Interviewer: What surface of the target does the binder cover?

Designer: Mostly a face of beta strands on translation initiation factor 1A from the Asgard group, where exposed hydrophobic side chains lie among charged ones. Every structure and binding effect here is computed, and nothing is measured.

Interviewer: The target sequence is: MSPRRKDSSETETFRVRTPRRQDGEIFGIIIQMLGHDRVRVRCEDEEIRVGRIPGRMKKRVWMRVGDTVLVVPWAFQSDEKCDVVWRYRNNEIEWLKSRGILKMF

The starting nanobody is: QVQLQESGGGLVQAGGSLRLSCVASGRSFSDSVLVWFRQAPGKERKFVAAITGTLTFYAESVKGRFTISRDNAKNTVHLQMNSLKPEDTAVYYCHSLPNGDDGHYWGKGTQVTVSS

Predicted complex (target, then binder):
Amino acid sequence: MSPRRKDSSETETFRVRTPRRQDGEIFGIIIQMLGHDRVRVRCEDEEIRVGRIPGRMKKRVWMRVGDTVLVVPWAFQSDEKCDVVWRYRNNEIEWLKSRGILKMF
Amino acid sequence: QVQLQESGGGLVQAGGSLRLSCVASGRSFSDSVLVWFRQAPGKERKFVAAITGTLTFYAESVKGRFTISRDNAKNTVHLQMNSLKPEDTAVYYCHSLPNGDDGHYWGKGTQVTVSS
């Protein structure tokens, strides 16, 4: 008789957002703060993009050089521009690496 | 306007070392992100390393073997490449990303060839 632990409930207070690949989400690392709600991001697909920080994130989330983020490349100028959609904390990054979801780039 | 000139490439045996340099003219590097890329023939360019102020970033494939540094007095960025492997063979490009979203600057490249 297995313990009464269902599929995944034992970690419900610690949830890590994963990339929605069908929506174009990819990992990135902030390499430069550009001011005016923009950052430069080294992305896992080898591109370096200017990322736009939406107003809701600017007010709630501090970002700095070295942070791991999720970004979505724009439909036009997709090699050059993206939107920042998430910023990871260090324990979330460790979780992603341990599950093979974040591979070093 | 910035002009970038790489140097220090050449032919080296596997396990050897090279030091690449990139010198800017026309404008200081001081508030730019400086990046090394490399491109093997027929392949897309790949990120190698970047330096932003005092922080450095490396592609996983070169971490521990390559070191990026800058000399602001000489307006120069360096790439020290140790423990070279044949897979490191490529043209290495210096790339400058100014503060702001103005244009990018690329050097002309320097060939690195690592023989077995």

Numbering each chain sequentially, how do they meet?

Designer: The binder's Phe57 rests on the target's Ile29, Ile31, Val65 and Gly66. Its Val35, Phe37, Phe47 and Leu97 gather around the target's Ile48. The CDR3 backbone hydrogen-bonds to the target's Arg40, while the binder's Arg45 and Asp101 form salt bridges with Glu47 and Arg38, respectively.

Interviewer: What happens with the binder's Phe57 to Ser and Ala59 to Tyr in CDR2, plus Asn99 to Asp in CDR3?

Designer: That variant is predicted to bind far more weakly, with no reliable placement on the target. Serine gives up the ring covering the target's Ile29 and Ile31, whereas Ala59 and Asn99 only graze the surface. The ring is a plausible cause, but the swaps come together. The start remains our reference, the best design so far.

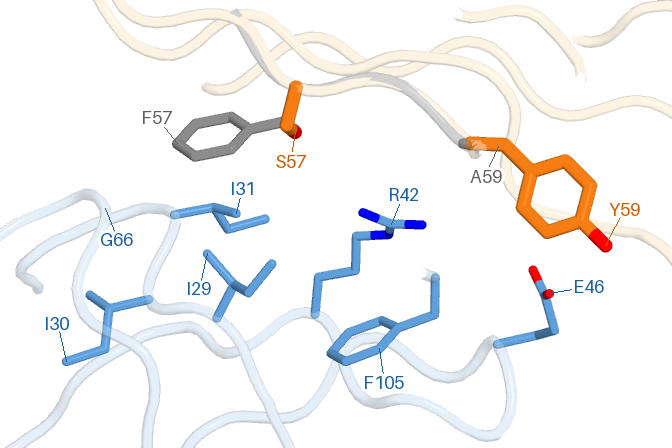
Phe57 to Ser and Ala59 to Tyr near the target's Ile29, Ile31 and Arg42, with old side chains gray, new ones orange and target residues blue. Dashes in these pictures mark polar contacts in a single prediction; the text goes by what most predictions agree on, which may be fewer bonds.

Interviewer: And Val33 to Leu in CDR1, with Leu97 to Lys and Asp101 to Asn in CDR3?

Designer: They are computed to be strongly unfavorable, leaving the pose uncertain. Val33 touches the target's Gln32, and Leu97 lies against Arg40 and Ile48. Lysine would bring positive charge beside that arginine, and asparagine lacks the charge that pairs with Arg38. Any of these could contribute.

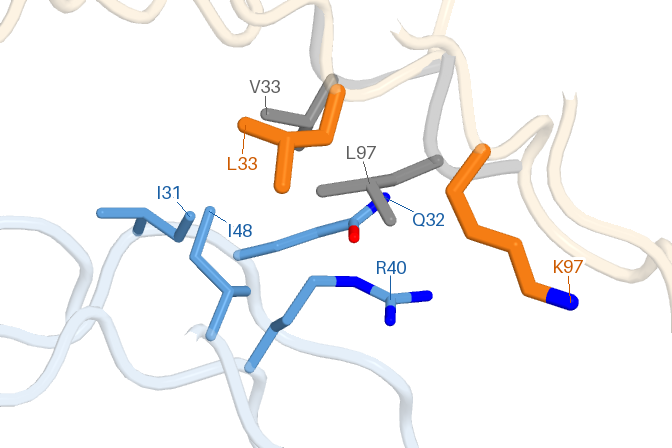
Leu97 to Lys and Val33 to Leu near the target's Gln32, Arg40 and Ile48.

Interviewer: What about Asp101 to His alone?

Designer: It is predicted to be harmful. The salt bridge to the target's Arg38 disappears, and the binder adopts a different pose, with histidine against Pro54 and Val85. The aspartate may help orient this version of the loop.

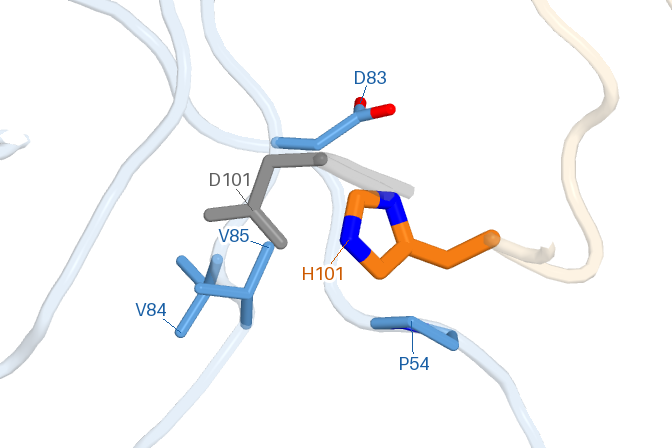
Asp101 to His near the target's Pro54 and Val85, with the old binder laid onto the new pose.

Interviewer: Suppose we combine Val33 to His, Leu55 to Ile and Gly100 to Ile.

Designer: Binding is predicted to be much weaker, and no dependable pose emerges. In the reference, Val33 meets the target's Gln32, Leu55 meets Val65, and Gly100 bonds to Arg40 through its backbone. A branched residue might restrict that backbone, though its effect isn't separable here.

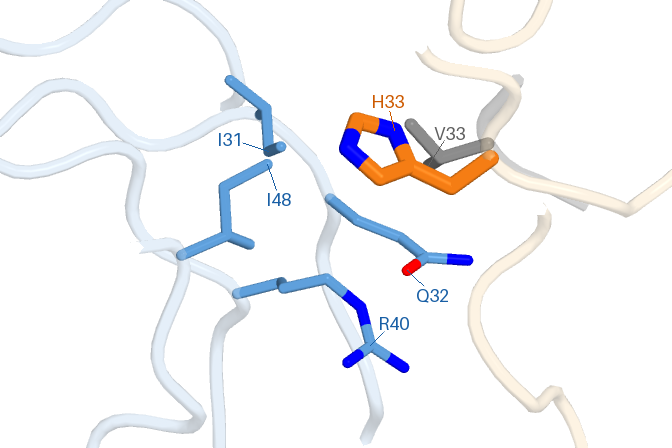
Val33 to His near the target's Ile31 and Gln32.

Interviewer: How does His104 to Lys, in CDR3, fare?

Designer: This swap is predicted to be helpful, and the variant becomes the reference. Histidine has no lasting contact, while the longer, positively charged lysine forms a salt bridge with the target's Glu80. That apparently outweighs losing the bridge between the binder's Asp101 and Arg38.

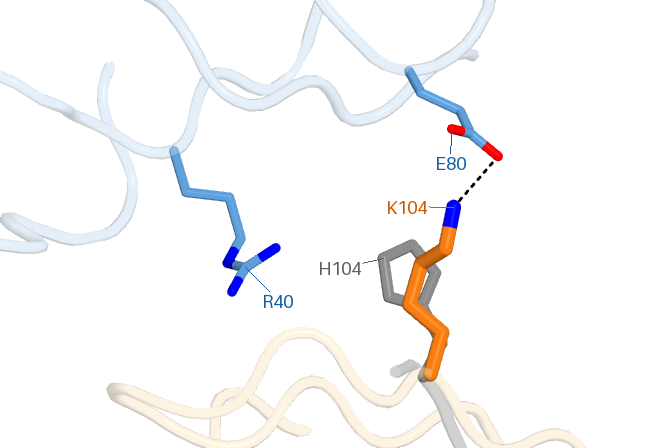
His104 to Lys with the target's Arg40 and Glu80.

Interviewer: And Lys104 to Glu?

Designer: The reversal is computed to be highly unfavorable, and the model cannot settle on a pose. An acid would face the target's Glu80, probably turning attraction into repulsion. Lysine stays.

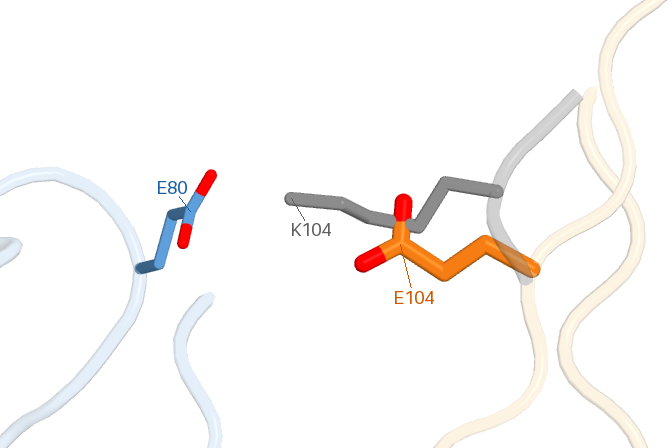
Lys104 to Glu beside the target's Glu80.

Interviewer: What do Tyr58 to Leu, Ala59 to Val and Leu97 to Gly do together?

Designer: They are predicted to be very harmful, with no trustworthy complex. Tyr58 and Ala59 only brush the target's Arg42 and Phe105. Glycine removes the side chain lying against Arg40 and Ile48 and loosens the backbone, making it a suspect, though an unproven one.

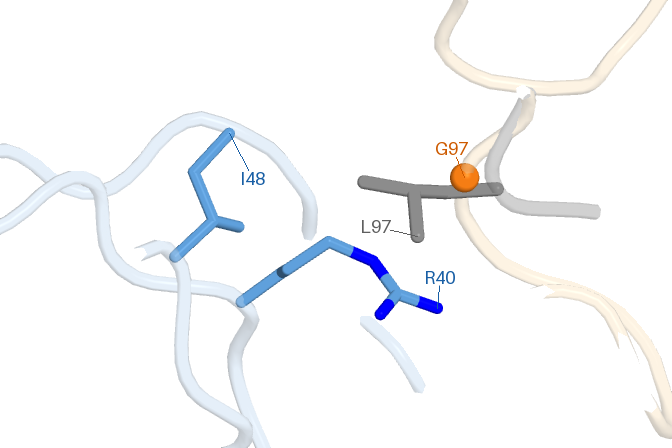
Leu97 to Gly near the target's Arg40 and Ile48.

Interviewer: Take Val35 to Tyr, Phe57 to Met and Lys104 to Asn.

Designer: That combination is predicted to bind much more weakly, and its placement is unresolved. Tyrosine may crowd the target's Ile48, methionine replaces the flat ring on Ile29 and Ile31 with a flexible chain, and asparagine cannot form a salt bridge with Glu80. The blame can't be apportioned.

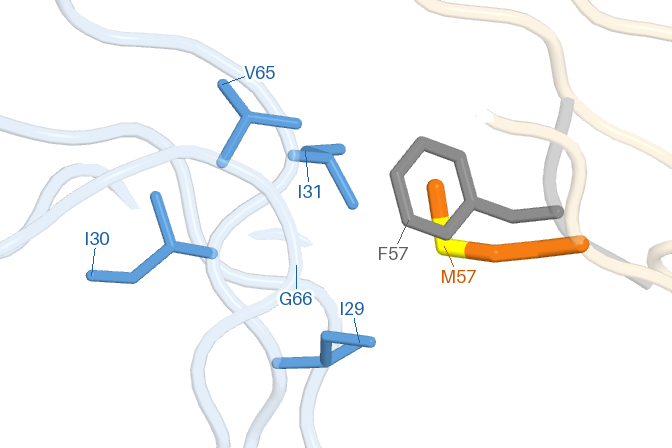
Phe57 to Met near the target's Ile29, Ile31 and Val65.

Interviewer: How about Phe57 to Ile, Leu97 to Asn and Asp102 to Ser?

Designer: These are computed to be sharply unfavorable, again without a credible pose. Asp102 has no persistent contact to lose. The other swaps change the shape meeting the target's Ile29 and Ile31 and put a polar group by Ile48, so poorer hydrophobic packing is a reasonable guess.

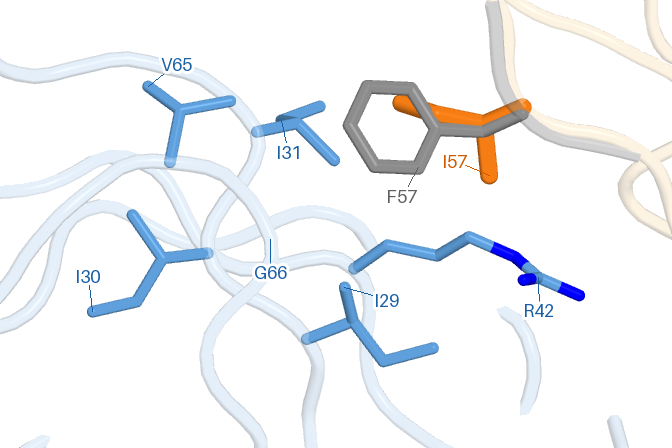
Phe57 to Ile near the target's Ile29, Ile31 and Val65.

Interviewer: And Asn99 to Val by itself?

Designer: It is predicted to be harmful. Both residues merely skim the target's Gln32, Met33 and Leu34. Elsewhere, the binder's Val33 gains contact with Ile31, but Phe57 loses Val65 and Glu60 loses Met104. The local contacts don't explain this, although valine may reshape the loop and shift the binder.

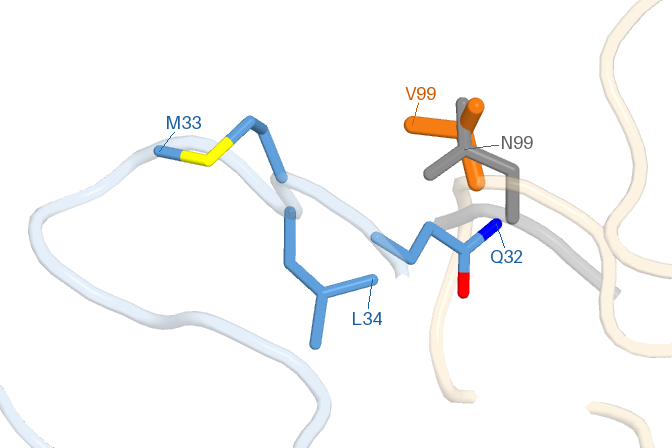
Asn99 to Val beside the target's Gln32, Met33 and Leu34.

Interviewer: What comes of Phe57 to Trp, Tyr58 to His and Leu97 to Phe?

Designer: The variant is predicted to bind more weakly. Tryptophan keeps the target's Ile29 and Ile31 but loses Val65, and histidine drops Tyr58's faint contacts. Phe97 still meets Arg40 and Ile48 and adds a backbone hydrogen bond to Gln32. The binder's Val33 gains Ile31, while Glu60 loses Met104. The larger rings seem to be accommodated, but the whole fits less well.

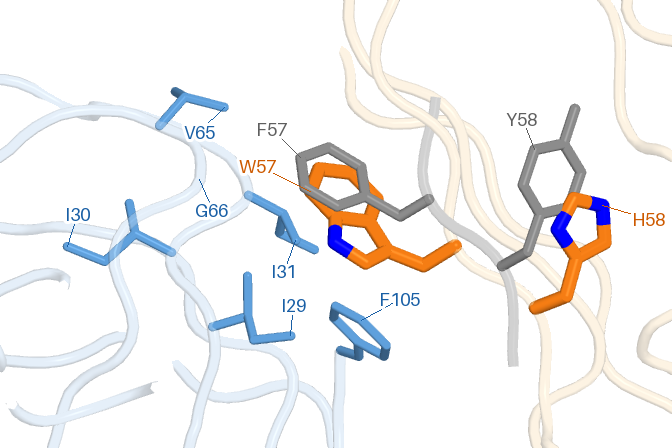
Phe57 to Trp and Tyr58 to His near the target's Ile29, Ile31, Val65 and Phe105.

Interviewer: What about Leu55 to Lys, in CDR2?

Designer: That is computed to be favorable, and it joins Lys104 in the reference. Both side chains touch the target's Val65, so the contacts offer no clear explanation. Lysine's hydrocarbon stem may preserve the packing while its charged tip suits the surrounding water.

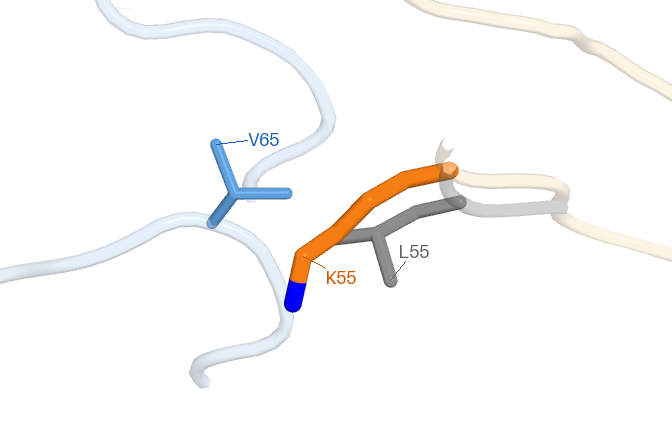
Leu55 to Lys beside the target's Val65.

Interviewer: And Val35 to Ala, Phe57 to Gln and Leu97 to Asp?

Designer: Together they are predicted to be severely harmful, with no convincing pose. Each shrinks a hydrophobic side chain or makes it polar, probably weakening both the cluster around the target's Ile48 and the patch at Ile29 and Ile31.

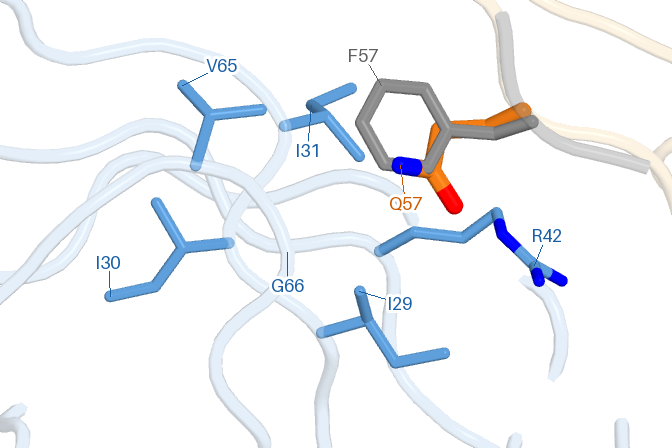
Phe57 to Gln near the target's Ile29, Ile31 and Val65.

Interviewer: What does Phe57 to Tyr do alone?

Designer: It is predicted to bind far more weakly, and the pose becomes unreliable. The only addition is a hydroxyl, which may find no partner near the target's Ile29, Ile31 and Val65. Size alone seems an insufficient explanation, since the tryptophan variant retains a pose.

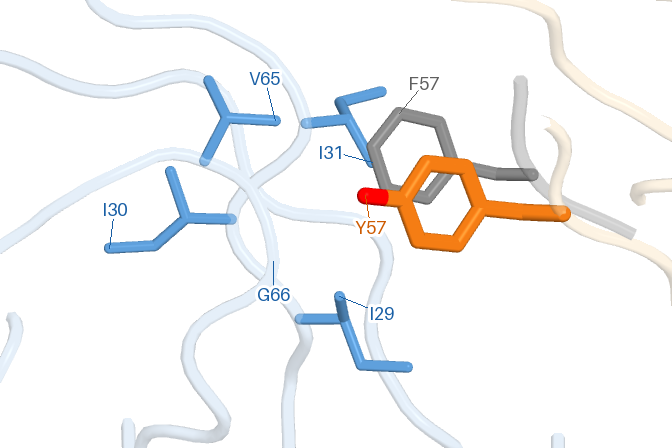
Phe57 to Tyr near the target's Ile29, Ile31 and Val65.

Interviewer: And Phe57 to Leu?

Designer: This too is computed to be strongly unfavorable, with no settled placement. Leucine is hydrophobic but smaller and branched, which suggests that the same target patch needs a broad, flat ring.

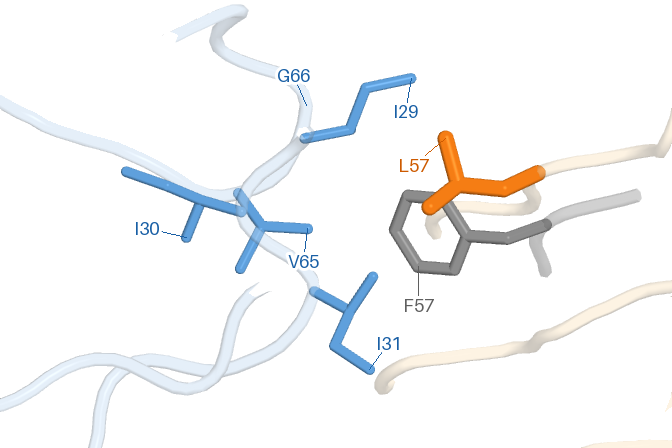
Leu in place of Phe57 near the target's Ile29, Ile31 and Val65.

Interviewer: In CDR3, what about Asp101 to Thr, Asp102 to Glu and Gly103 to Lys?

Designer: This variant is predicted to bind more tightly and becomes the reference. None of the old residues holds a steady contact, whereas each new one hydrogen-bonds to the target's Arg40 through its backbone. Glu102 also lies against Arg38 and Val50 and forms salt bridges with Arg38 and Lys81, perhaps thanks to its longer reach.

The binder's Leu97, Pro98 and Asn99 gain hydrogen bonds to Gln32, while Thr52 loses its bond to the backbone of Ile31. The loop seems to settle as a unit, so the credit belongs to the set.

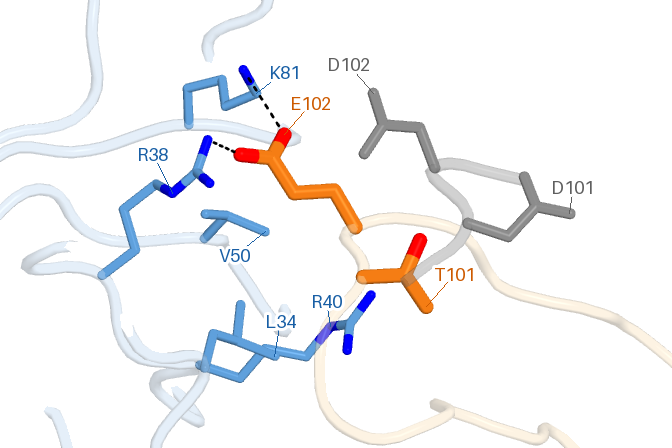
Asp102 to Glu and Asp101 to Thr with the target's Arg38, Arg40, Val50 and Lys81.

Interviewer: How does Val33 to Ala fare?

Designer: It is predicted to be harmless, with binding about unchanged. Alanine still touches the target's Gln32. The binder's Thr52 regains its bond to Ile31 and Lys55 rests against Val65, but Pro98 and Asn99 lose their bonds to Gln32. These changes may cancel, and the reference keeps valine.

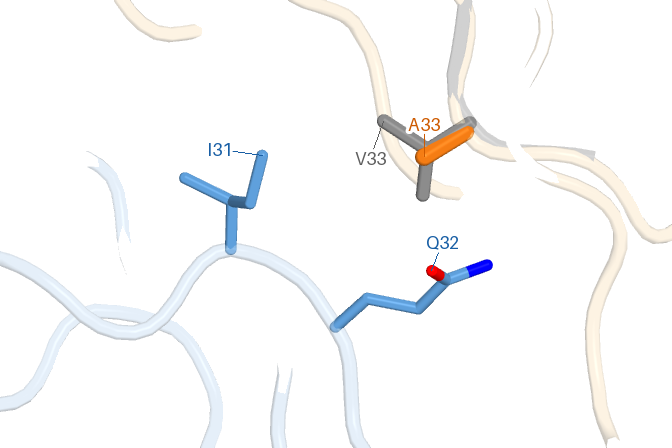
Val33 to Ala beside the target's Ile31 and Gln32.

Interviewer: Which design comes out best overall?

Designer: The one carrying Leu55 to Lys, Asp101 to Thr, Asp102 to Glu, Gly103 to Lys and His104 to Lys. It is predicted to bind far more tightly than the start, with a confidently modelled interface in which Lys55 hydrogen-bonds to the backbone of the target's Val65.

Its sequence is: QVQLQESGGGLVQAGGSLRLSCVASGRSFSDSVLVWFRQAPGKERKFVAAITGTKTFYAESVKGRFTISRDNAKNTVHLQMNSLKPEDTAVYYCHSLPNGTEKKYWGKGTQVTVSS

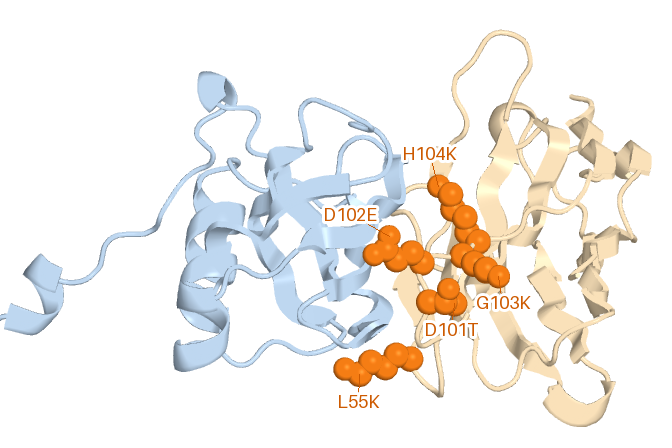
The final complex, with the target pale blue, the binder pale orange and side chains that differ from the start as orange spheres.

Interviewer: So what does this target want from a binder?

Designer: The predictions favor phenylalanine at binder position 57, over the target's Ile29, Ile31, Val65 and Gly66. They also favor keeping the hydrophobic Val35, Phe37, Phe47 and Leu97 around Ile48, although no single swap tests those.

Around that core, they favor matched charges: the binder's Lys104 with Glu80, Glu102 with Arg38 and Lys81, and the retained Arg45 with Glu47. Lysine suits position 55, and the CDR3 backbone should lie within hydrogen-bonding reach of the target's Arg40 and Gln32. Position 33 accepts valine or alanine.

They argue against tyrosine or leucine at 57, an acid at 104, valine at 99, histidine at 101 in the starting loop, and combinations that strip hydrophobic side chains from the core.